# A nanobody against a branched-chain amino acid transport ATP-binding protein

The surface covered by this nanobody is made of helices, the loops around them and a small piece of strand. It mixes exposed aliphatic and aromatic side chains with histidines and charged groups. It belongs to the high-affinity branched-chain amino acid transport ATP-binding protein, the target throughout.

Target sequence: MRFDDKRPALDSRQQAVKEKSTDAPLLEVSHLHGRYGQVQVINGISLSVHTGELVALVGGNGAGKTTLLHTLSGLHPPSAGTIRFAGNDITHWPAHRIVTAGICQVPEGRQVFAPLSVEDNLRLGAYRQHHDANWVRKEMERVYHLFPILQERCQQLAGTLSGGQQQMLAIGRALLGRPRLLLLDEPSMGLAPLLVDEIFRVIVELNAEGVTILLVEQNARAALAIAGRGYILETGRIVKTAPAADLLADDDVRRAYLGY

Starting nanobody: QVQLVESGGGLVQAGGSLRLSCAASGRTSDFYFMAWFRQAPGKEREFVAAVTKGEVQIYADSVKGRFTISRDNAKNTVFLQMNSLKPEDTAVYYCAAWTLGFFGLGPEEFAYWGQGTQVTVSS

Modelled complex:
């Protein structure tokens, strides 16, 4: 039983489906270590994500969040430990193989292809589905529904968008990759509060539609408010894991991360 | 270590055709997409066309219907078939390539550029 939800079940159909726990995790990280030069950044991290979950990984600056995501995406090799995805050992796979397997990272910093239009940036994400024009068209329409401003500016060069709009475009492009697991690296960083609310609303909607998400955030309150489970990361280590509601109620987490 | 070498440029009359090629050498297995850019005298470099490993094709509006980009993944070679050429197409054409790491760190860190090939379209 992998699904541990302390909230009362409000939908009997959903409870029956979610109580099976014998399924293997979609992502399983075991005792992962990582360094940059002489600096150990990842210190024996273990975590898992099951299909259909929205899992939060929260921690402050310097906790190792981005390094962990870069390691999962094949951009930095781990020094020890294992990474399994969809039953495969991907620990030393190159980034292009990991992306093709369905792990899509939306990086910090709104990494868009600035000299291309909004529409063309989205189409770059469809490299796995290029032969299915009907699916690409439907998914483009879904992205425009999620982010109407992208439709309004679909002919505009991506480099001329605001940072918040570039973040929306980066998320939309990742969806065109038809991810099995979507890695979100601090998607709210540097955004105005209204845009933060909009991004998190979209994350909830995506997960409700069946997208598996690992949400990495410094904004612990906002991330845990939408997640089912959480991990607390400090100085390269997981120091706590629980259902998100339990973490929000935890006195140590509240004092350290939630502003109480 | 990675090199991109363009060829096929030259002088052609308006309405004519040229085929550019760009051969990539070195550690090329990681390339996500390859692209053509061009720079006319006194102008900024502008996007022309791109093609991914999965053969998704992207064109600037100014060349749609006239230019065709294609790719031989086995040889890491990209081609630009340019038809119905206009004097406005006169430029140095540059080949570029990006790796899939682009999704993690940004386009500039994963971009490789060729030296360019001159295309001149006379009226």
């Amino acid at each position: 039983m992998r699904f541990d939800d302390k909230r009362p079940a409000l939908d009997s159909r959903q409870q029956a489906v979610k109580e099976k726990s014998t399924d293997a995790p979609l992502l399983e990280v075991s005792h992962l270590h990582g360094r940059y030069g002489q600096v150990q950044v990842i210190n024996g991290i273990s975590l898992s994500v099951h299909t259909g979950e929205l899992v939060a990984l929260v921690g402050g600056n310097g906790a190792g969040k981005t390094t962990l995501l870069h390691t999962l995406s094949g951009l930095h090799p781990p020094s020890a430990g294992t990474i399994r995805f969809a039953g495969n050992d991907i620990t030393h796979w190159p980034a292009h193989r990991i992306v093709t397997a369905g792990i899509c990272q939306v990086p910090e910093g709104r990494q868009v292809f600035a000299p291309l239009s909004v529409e063309d940036n989205l189409r770059l994400g469809a490299y796995r589905q290029h032969h299915d024009a009907n699916w690409v068209r439907k998914e483009m329409e879904r992205v425009y529904h999620l982010f109407p401003i992208l439709q309004e500016r679909c002919q505009q060069l991506a480099g001329t968008l605001s940072g918040g709009q570039q973040q929306m475009l980066a998320i939309g492009r990742a969806l065109l990759g038809r991810p099995r697991l979507l890695l979100l690296d601090e998607p709210s960083m540097g955004l105005a509060p209204l845009l933060v609310d909009e991004i998190f609303r979209v994350i909830v909607e995506l997960n409700a539609e069946g997208v598996t998400i690992l949400l990495v955030e410094q904004n612990a309150r906002a991330a845990l408010a939408i997640a089912g489970r959480g991990y607390i990361l400090e100085t390269g280590r997981i120091v706590k894991t629980a259902p998100a509601a339990d973490l929000l109620a935890d006195d140590d987490v509240r004092r350290a991360y939630l502003g109480y | 270590q990675v090199q991109l070498v363009e060829s096929g440029g030259g002088l052609v009359q308006a309405g004519g055709s040229l085929r550019l090629s760009c051969a990539a050498s070195g550690r090329t297995s990681d390339f996500y997409f390859m692209a053509w850019f061009r720079q006319a005298p006194g102008k900024e470099r502008e996007f022309v066309a791109a093609v991914t490993k999965g053969e998704v094709q992207i064109y600037a509006d100014s060349v749609k219907g006239r230019f065709t980009i294609s790719r031989d993944n086995a040889k890491n070679t990209v081609f630009l078939q340019m038809n119905s050429l206009k004097p406005e197409d006169t430029a140095v054409y540059y080949c570029a390539a990006w790796t899939l790491g682009f999704f993690g760190l940004g386009p500039e860190e994963f971009a490789y550029w060729g030296q360019g090939t001159q295309v001149t379209v006379s009226s």

Numbering is sequential along each chain and follows no antibody scheme. All structures and effects on binding described here come from calculation rather than experiment. Each step makes one replacement in the parent, the best design so far, and is compared with it.

## Step 1: Leu100Pro

Leu100, in the binder's CDR3 loop, only grazes target His96. Replacing it with proline is predicted to destabilize the complex, and the parent is kept. The variant has no reliable modelled pose, so its contacts are unknown. Proline restricts the backbone and removes an amide hydrogen, which may distort the loop.

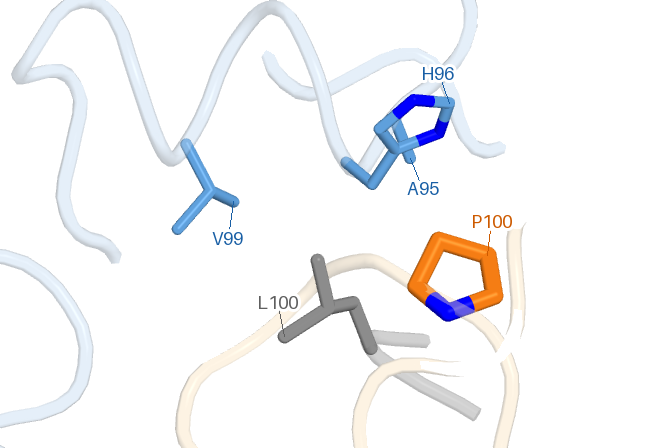
Leu100Pro is shown with the old side chain in gray, the new one in orange, and target Ala95, His96 and Val99 in blue. In every panel, a dashed line is a polar contact in that particular model; the description keeps to bonds found in a majority of the models.

## Step 2: Asp30Leu

Binder Asp30, in CDR1, forms a hydrogen bond with target His96. With leucine in its place, the design scores below the parent and is dropped. The model cannot place it with confidence, but a hydrocarbon side chain could not keep that bond and may suit this polar spot poorly.

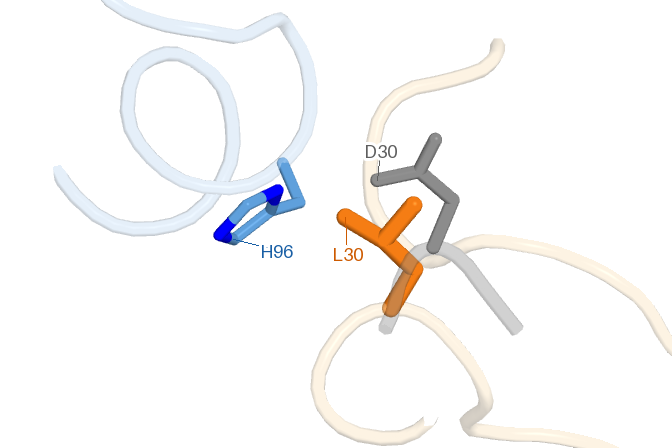
Asp30Leu is shown beside target His96.

## Step 3: Thr52Glu

Glutamate replaces binder Thr52, a CDR2 residue in faint contact with target Leu124 and Tyr127. The calculation disfavors the change, so threonine stays. No dependable binding arrangement emerges. A longer, charged side chain may fit badly where compact threonine lies beside largely nonpolar groups.

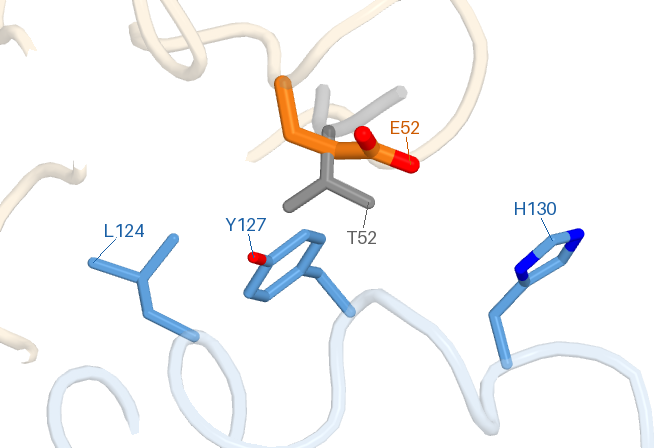
Thr52Glu is shown with target Leu124, Tyr127 and His130.

## Step 4: Val56Gly

Binder Val56, in CDR2, rests against target His130 and here becomes glycine. Predicted affinity is far lower, and the parent stands. The variant's position on the target is uncertain. Glycine removes the packing side chain and frees the backbone, so a loosened CDR2 could account for so large an effect.

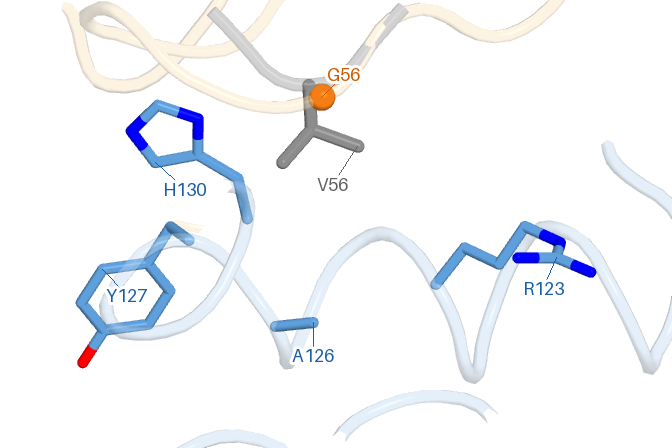
Val56Gly is laid onto the parent's pose, with target Arg123, Ala126, Tyr127 and His130.

## Step 5: Thr52Ser

Serine keeps the hydroxyl of binder Thr52, which brushes target Leu124 and Tyr127, but lacks its methyl group. By the model, this variant is less likely to bind, and it is set aside. Its pose is too uncertain to interpret, though the result suggests that a hydroxyl without threonine's branched shape is insufficient.

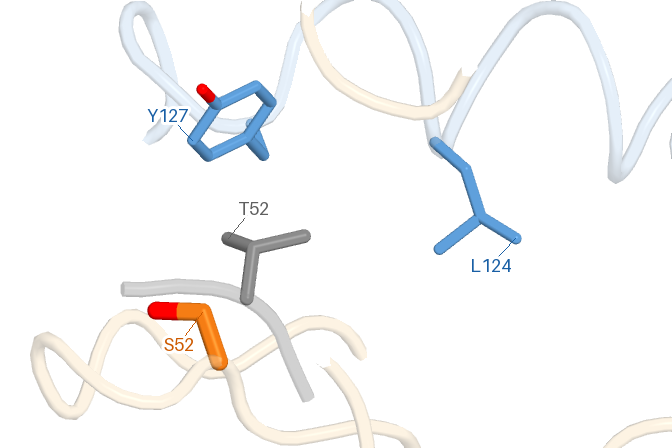
Thr52Ser is shown near target Leu124 and Tyr127.

## Step 6: Gly104Ala

Binder Gly104, in CDR3, lies just within reach of target Pro107. Alanine here is predicted to stabilize the complex greatly, and the variant becomes the parent.

Ala104 packs against target Leu75, and its backbone forms a hydrogen bond with target Gln105. Elsewhere, binder Phe33 gains contact with target Leu116, while binder Ile58 loses target Leu124. The methyl group probably fills a small nonpolar space and may also steady the backbone in a shape suited to the hydrogen bond.

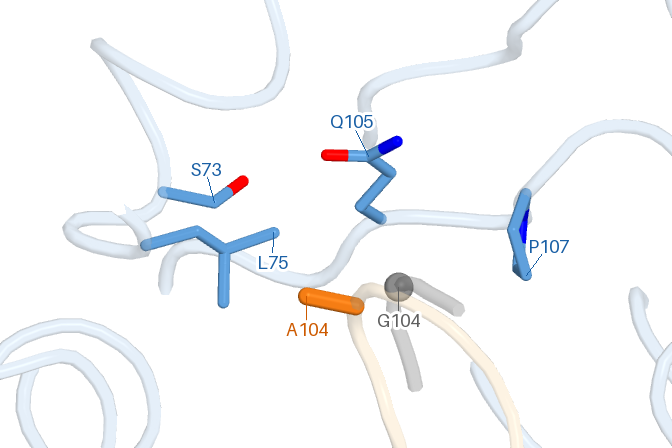
Gly104Ala is shown among target Ser73, Leu75, Gln105 and Pro107.

## Step 7: Leu105Val

Binder Leu105, next along CDR3, lies against target His70 and Leu75. Shortening it to valine leaves predicted affinity about the same, and leucine is retained. Valine reaches both partners, which suggests that either aliphatic side chain serves. Binder Asp30, Phe33 and Pro107 lose their packing with target His96, Leu116 and Phe113, respectively, at no evident net cost.

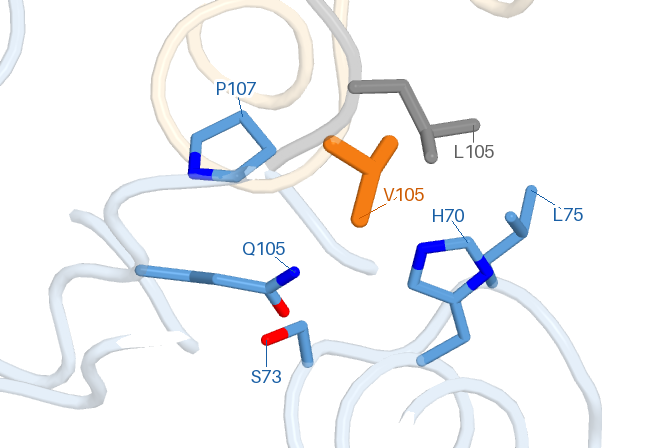
Leu105Val is shown with target His70, Ser73, Leu75, Gln105 and Pro107.

## Step 8: Ile58Phe

Phenylalanine replaces binder Ile58, a CDR2 residue that leans on target Asp120. The variant scores above the parent and is carried forward.

The ring keeps the contact with target Asp120 and extends to target Leu116, plausibly covering more nonpolar surface. The gain comes even though binder Asp30, Phe33 and Phe102 cease to pack against target His96, Leu116 and Phe113, respectively.

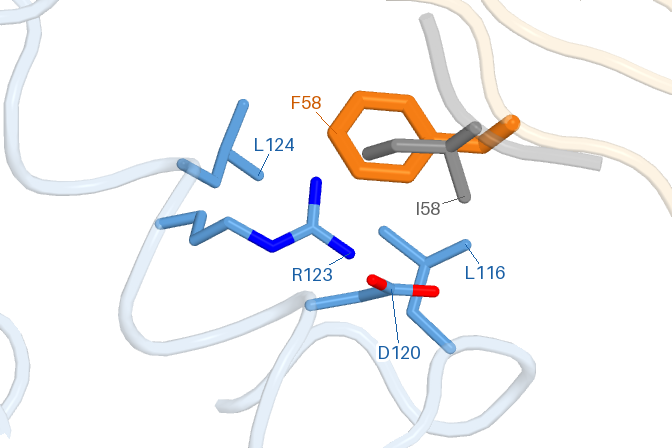
Ile58Phe is shown with target Leu116, Asp120, Arg123 and Leu124.

## Step 9: Gly101Leu

Binder Gly101, in CDR3, skims target Ala95, His96 and Val99. Its replacement by leucine is favored by the calculation and gives the next parent.

Leu101 settles against target Ala95, and the neighboring binder Phe102 regains target Phe113 and Arg173. Leucine likely covers a patch of helix that glycine leaves open, and it may help seat the adjacent ring.

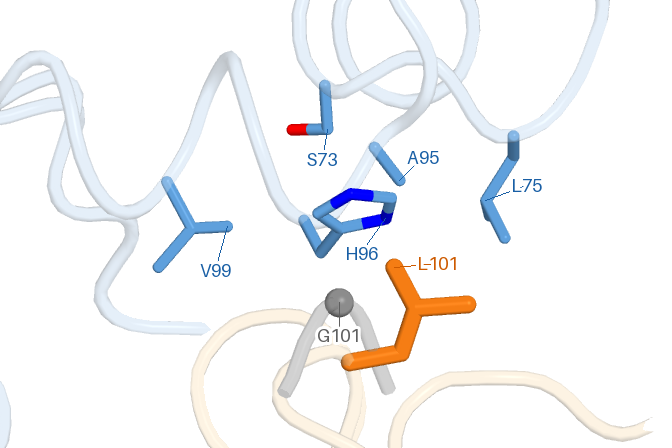
Gly101Leu is shown with target Ser73, Leu75, Ala95, His96 and Val99.

## Step 10: Gly54Lys

In the current parent, Gly54 of CDR2 makes only marginal contact with target His130. Lysine at this position lowers predicted affinity and is not adopted. It does pack against target His130, but binder Tyr32 loses its hydrogen bond to the backbone of target Leu124, and binder Phe102 loses target Arg173. The local contact seems to come at the expense of fit elsewhere.

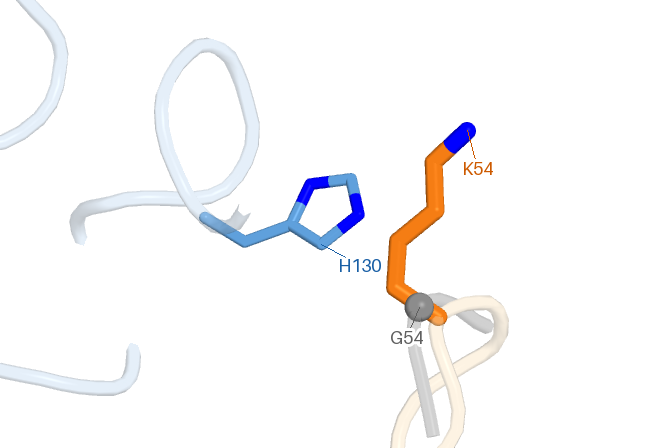
Gly54Lys is shown next to target His130.

## Step 11: Thr52Val

Binder Thr52 now lightly touches target Leu124, and valine exchanges its hydroxyl for a methyl group. The variant scores below the parent, which is kept. Valine makes the same slight contact, so the interface does not explain the difference. Together with the serine result, this suggests that CDR2 uses both the hydroxyl and the branching of threonine.

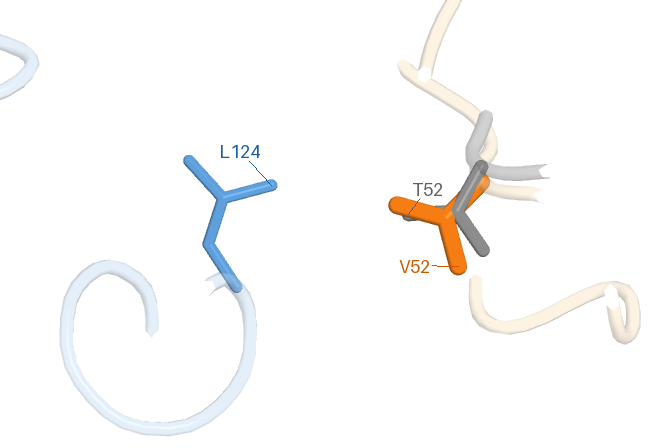
Thr52Val is shown beside target Leu124.

## Step 12: Thr52Lys

Lysine puts a long, positively charged chain in place of binder Thr52, at the fringe of target Leu124. This replacement is predicted to destabilize the complex severely and is discarded. Lys52 packs against target Leu124 and forms a hydrogen bond with the backbone of target Arg123, so the contacts alone would suggest a gain. The cost may lie in accommodating bulk and charge at a site suited to threonine.

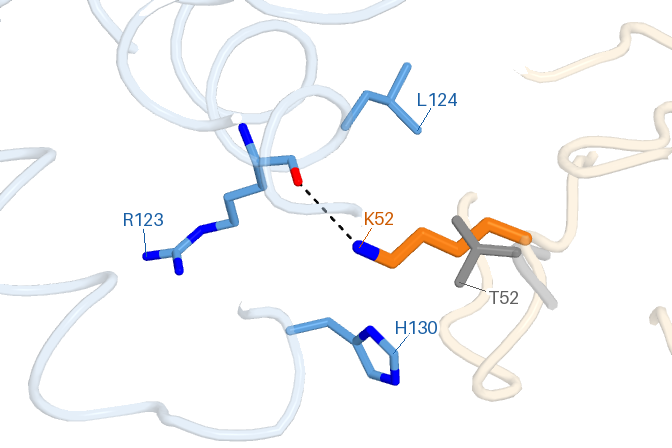
Thr52Lys is shown with target Arg123, Leu124 and His130.

## Step 13: Val56Leu

Binder Val56, by now only glancing off target His130, is enlarged to leucine. The design scores about level with the parent, and valine stays. Leu56 reaches target Arg123 without apparent benefit. Given the glycine result, having an aliphatic side chain here may matter more than which target residue it meets.

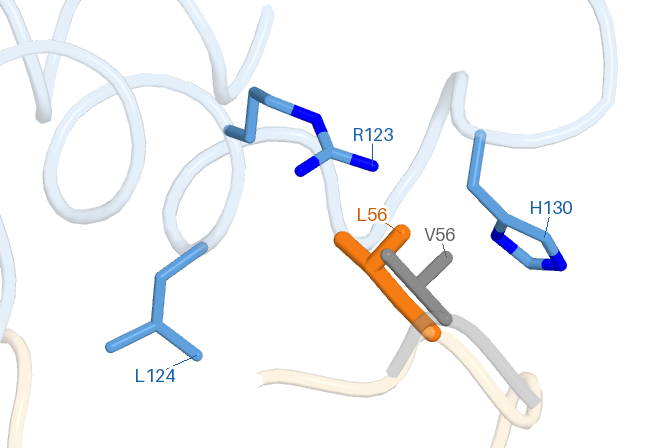
Val56Leu is shown near target Arg123, Leu124 and His130.

## Step 14: Glu109Lys

Binder Glu109, in CDR3, has no persistent contact with the target, and lysine reverses its charge. By the model, the variant is about as likely to bind as the parent, which remains in place. Lysine finds no lasting partner either, probably the reason the charge matters little.

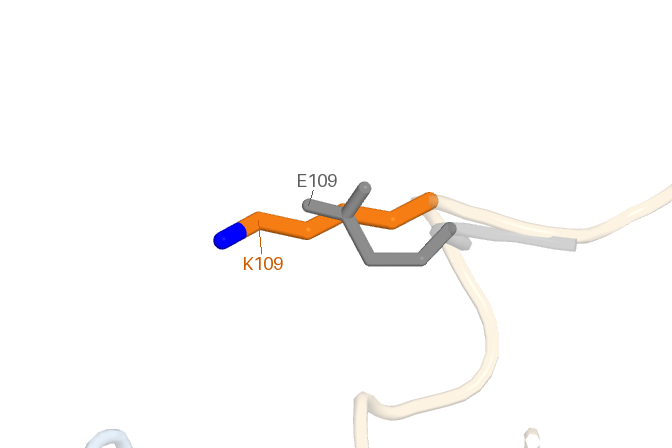
Glu109Lys is shown with no target residue close enough to be drawn.

## Step 15: Phe103Ser

Binder Phe103, in CDR3, nestles among target Leu124, Gly125, Tyr127 and Arg173. Serine in its place is disfavored by the calculation, and phenylalanine is kept. Ser103 makes only tenuous contact with target Gln105, Pro107 and Tyr127. A small polar group presumably cannot cover the surface that the ring occupies.

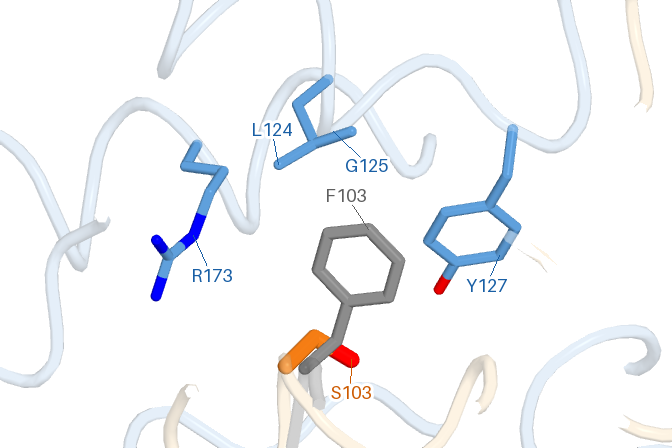
Phe103Ser is shown with target Leu124, Gly125, Tyr127 and Arg173.

## The resulting design: Ile58Phe, Gly101Leu and Gly104Ala

The best design overall is the parent formed in step 9, which carries these three replacements. Its predicted affinity is far higher than that of the starting nanobody, and its interface is modelled with confidence.

Final nanobody: QVQLVESGGGLVQAGGSLRLSCAASGRTSDFYFMAWFRQAPGKEREFVAAVTKGEVQFYADSVKGRFTISRDNAKNTVFLQMNSLKPEDTAVYYCAAWTLLFFALGPEEFAYWGQGTQVTVSS

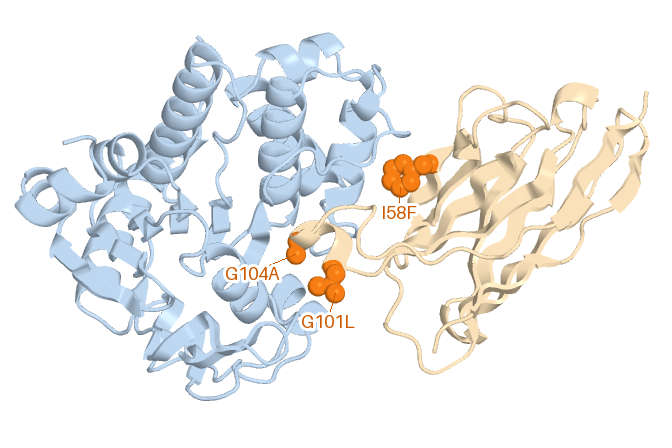
The whole final complex is shown with the target in pale blue, the binder in pale orange, and the side chains from Ile58Phe, Gly101Leu and Gly104Ala as orange spheres.

## What this target wants from a binder

The predictions favor a broad aromatic face over the target's Phe113, Pro115, Leu116, Leu124 and Tyr127. The binder supplies it through Tyr32 and Phe33 in CDR1, framework Phe37 and Phe47, Phe58 in CDR2, and Trp98, Phe102 and Phe103 in CDR3. Replacements support phenylalanine at 58 and 103, while the case for the others rests on modelled contacts alone.

Near target His70, Leu75, Ala95 and Val99, the calculation favors aliphatic residues in CDR3: leucine at 100 and 101, alanine at 104, and leucine or valine at 105. Alanine gives the largest predicted gain, although its initial contacts are not prominent in the final model, so loop shape may be part of its role.

In CDR2, the predictions favor keeping Thr52, Gly54 and either valine or leucine at 56. They argue against lysine at binder positions 52 and 54, even though it adds contacts, and against leucine at 30, glycine at 56, proline at 100 and serine at 103. The favored replacements all add nonpolar bulk beside a nonpolar target residue while leaving the binder's aromatic side chains in place.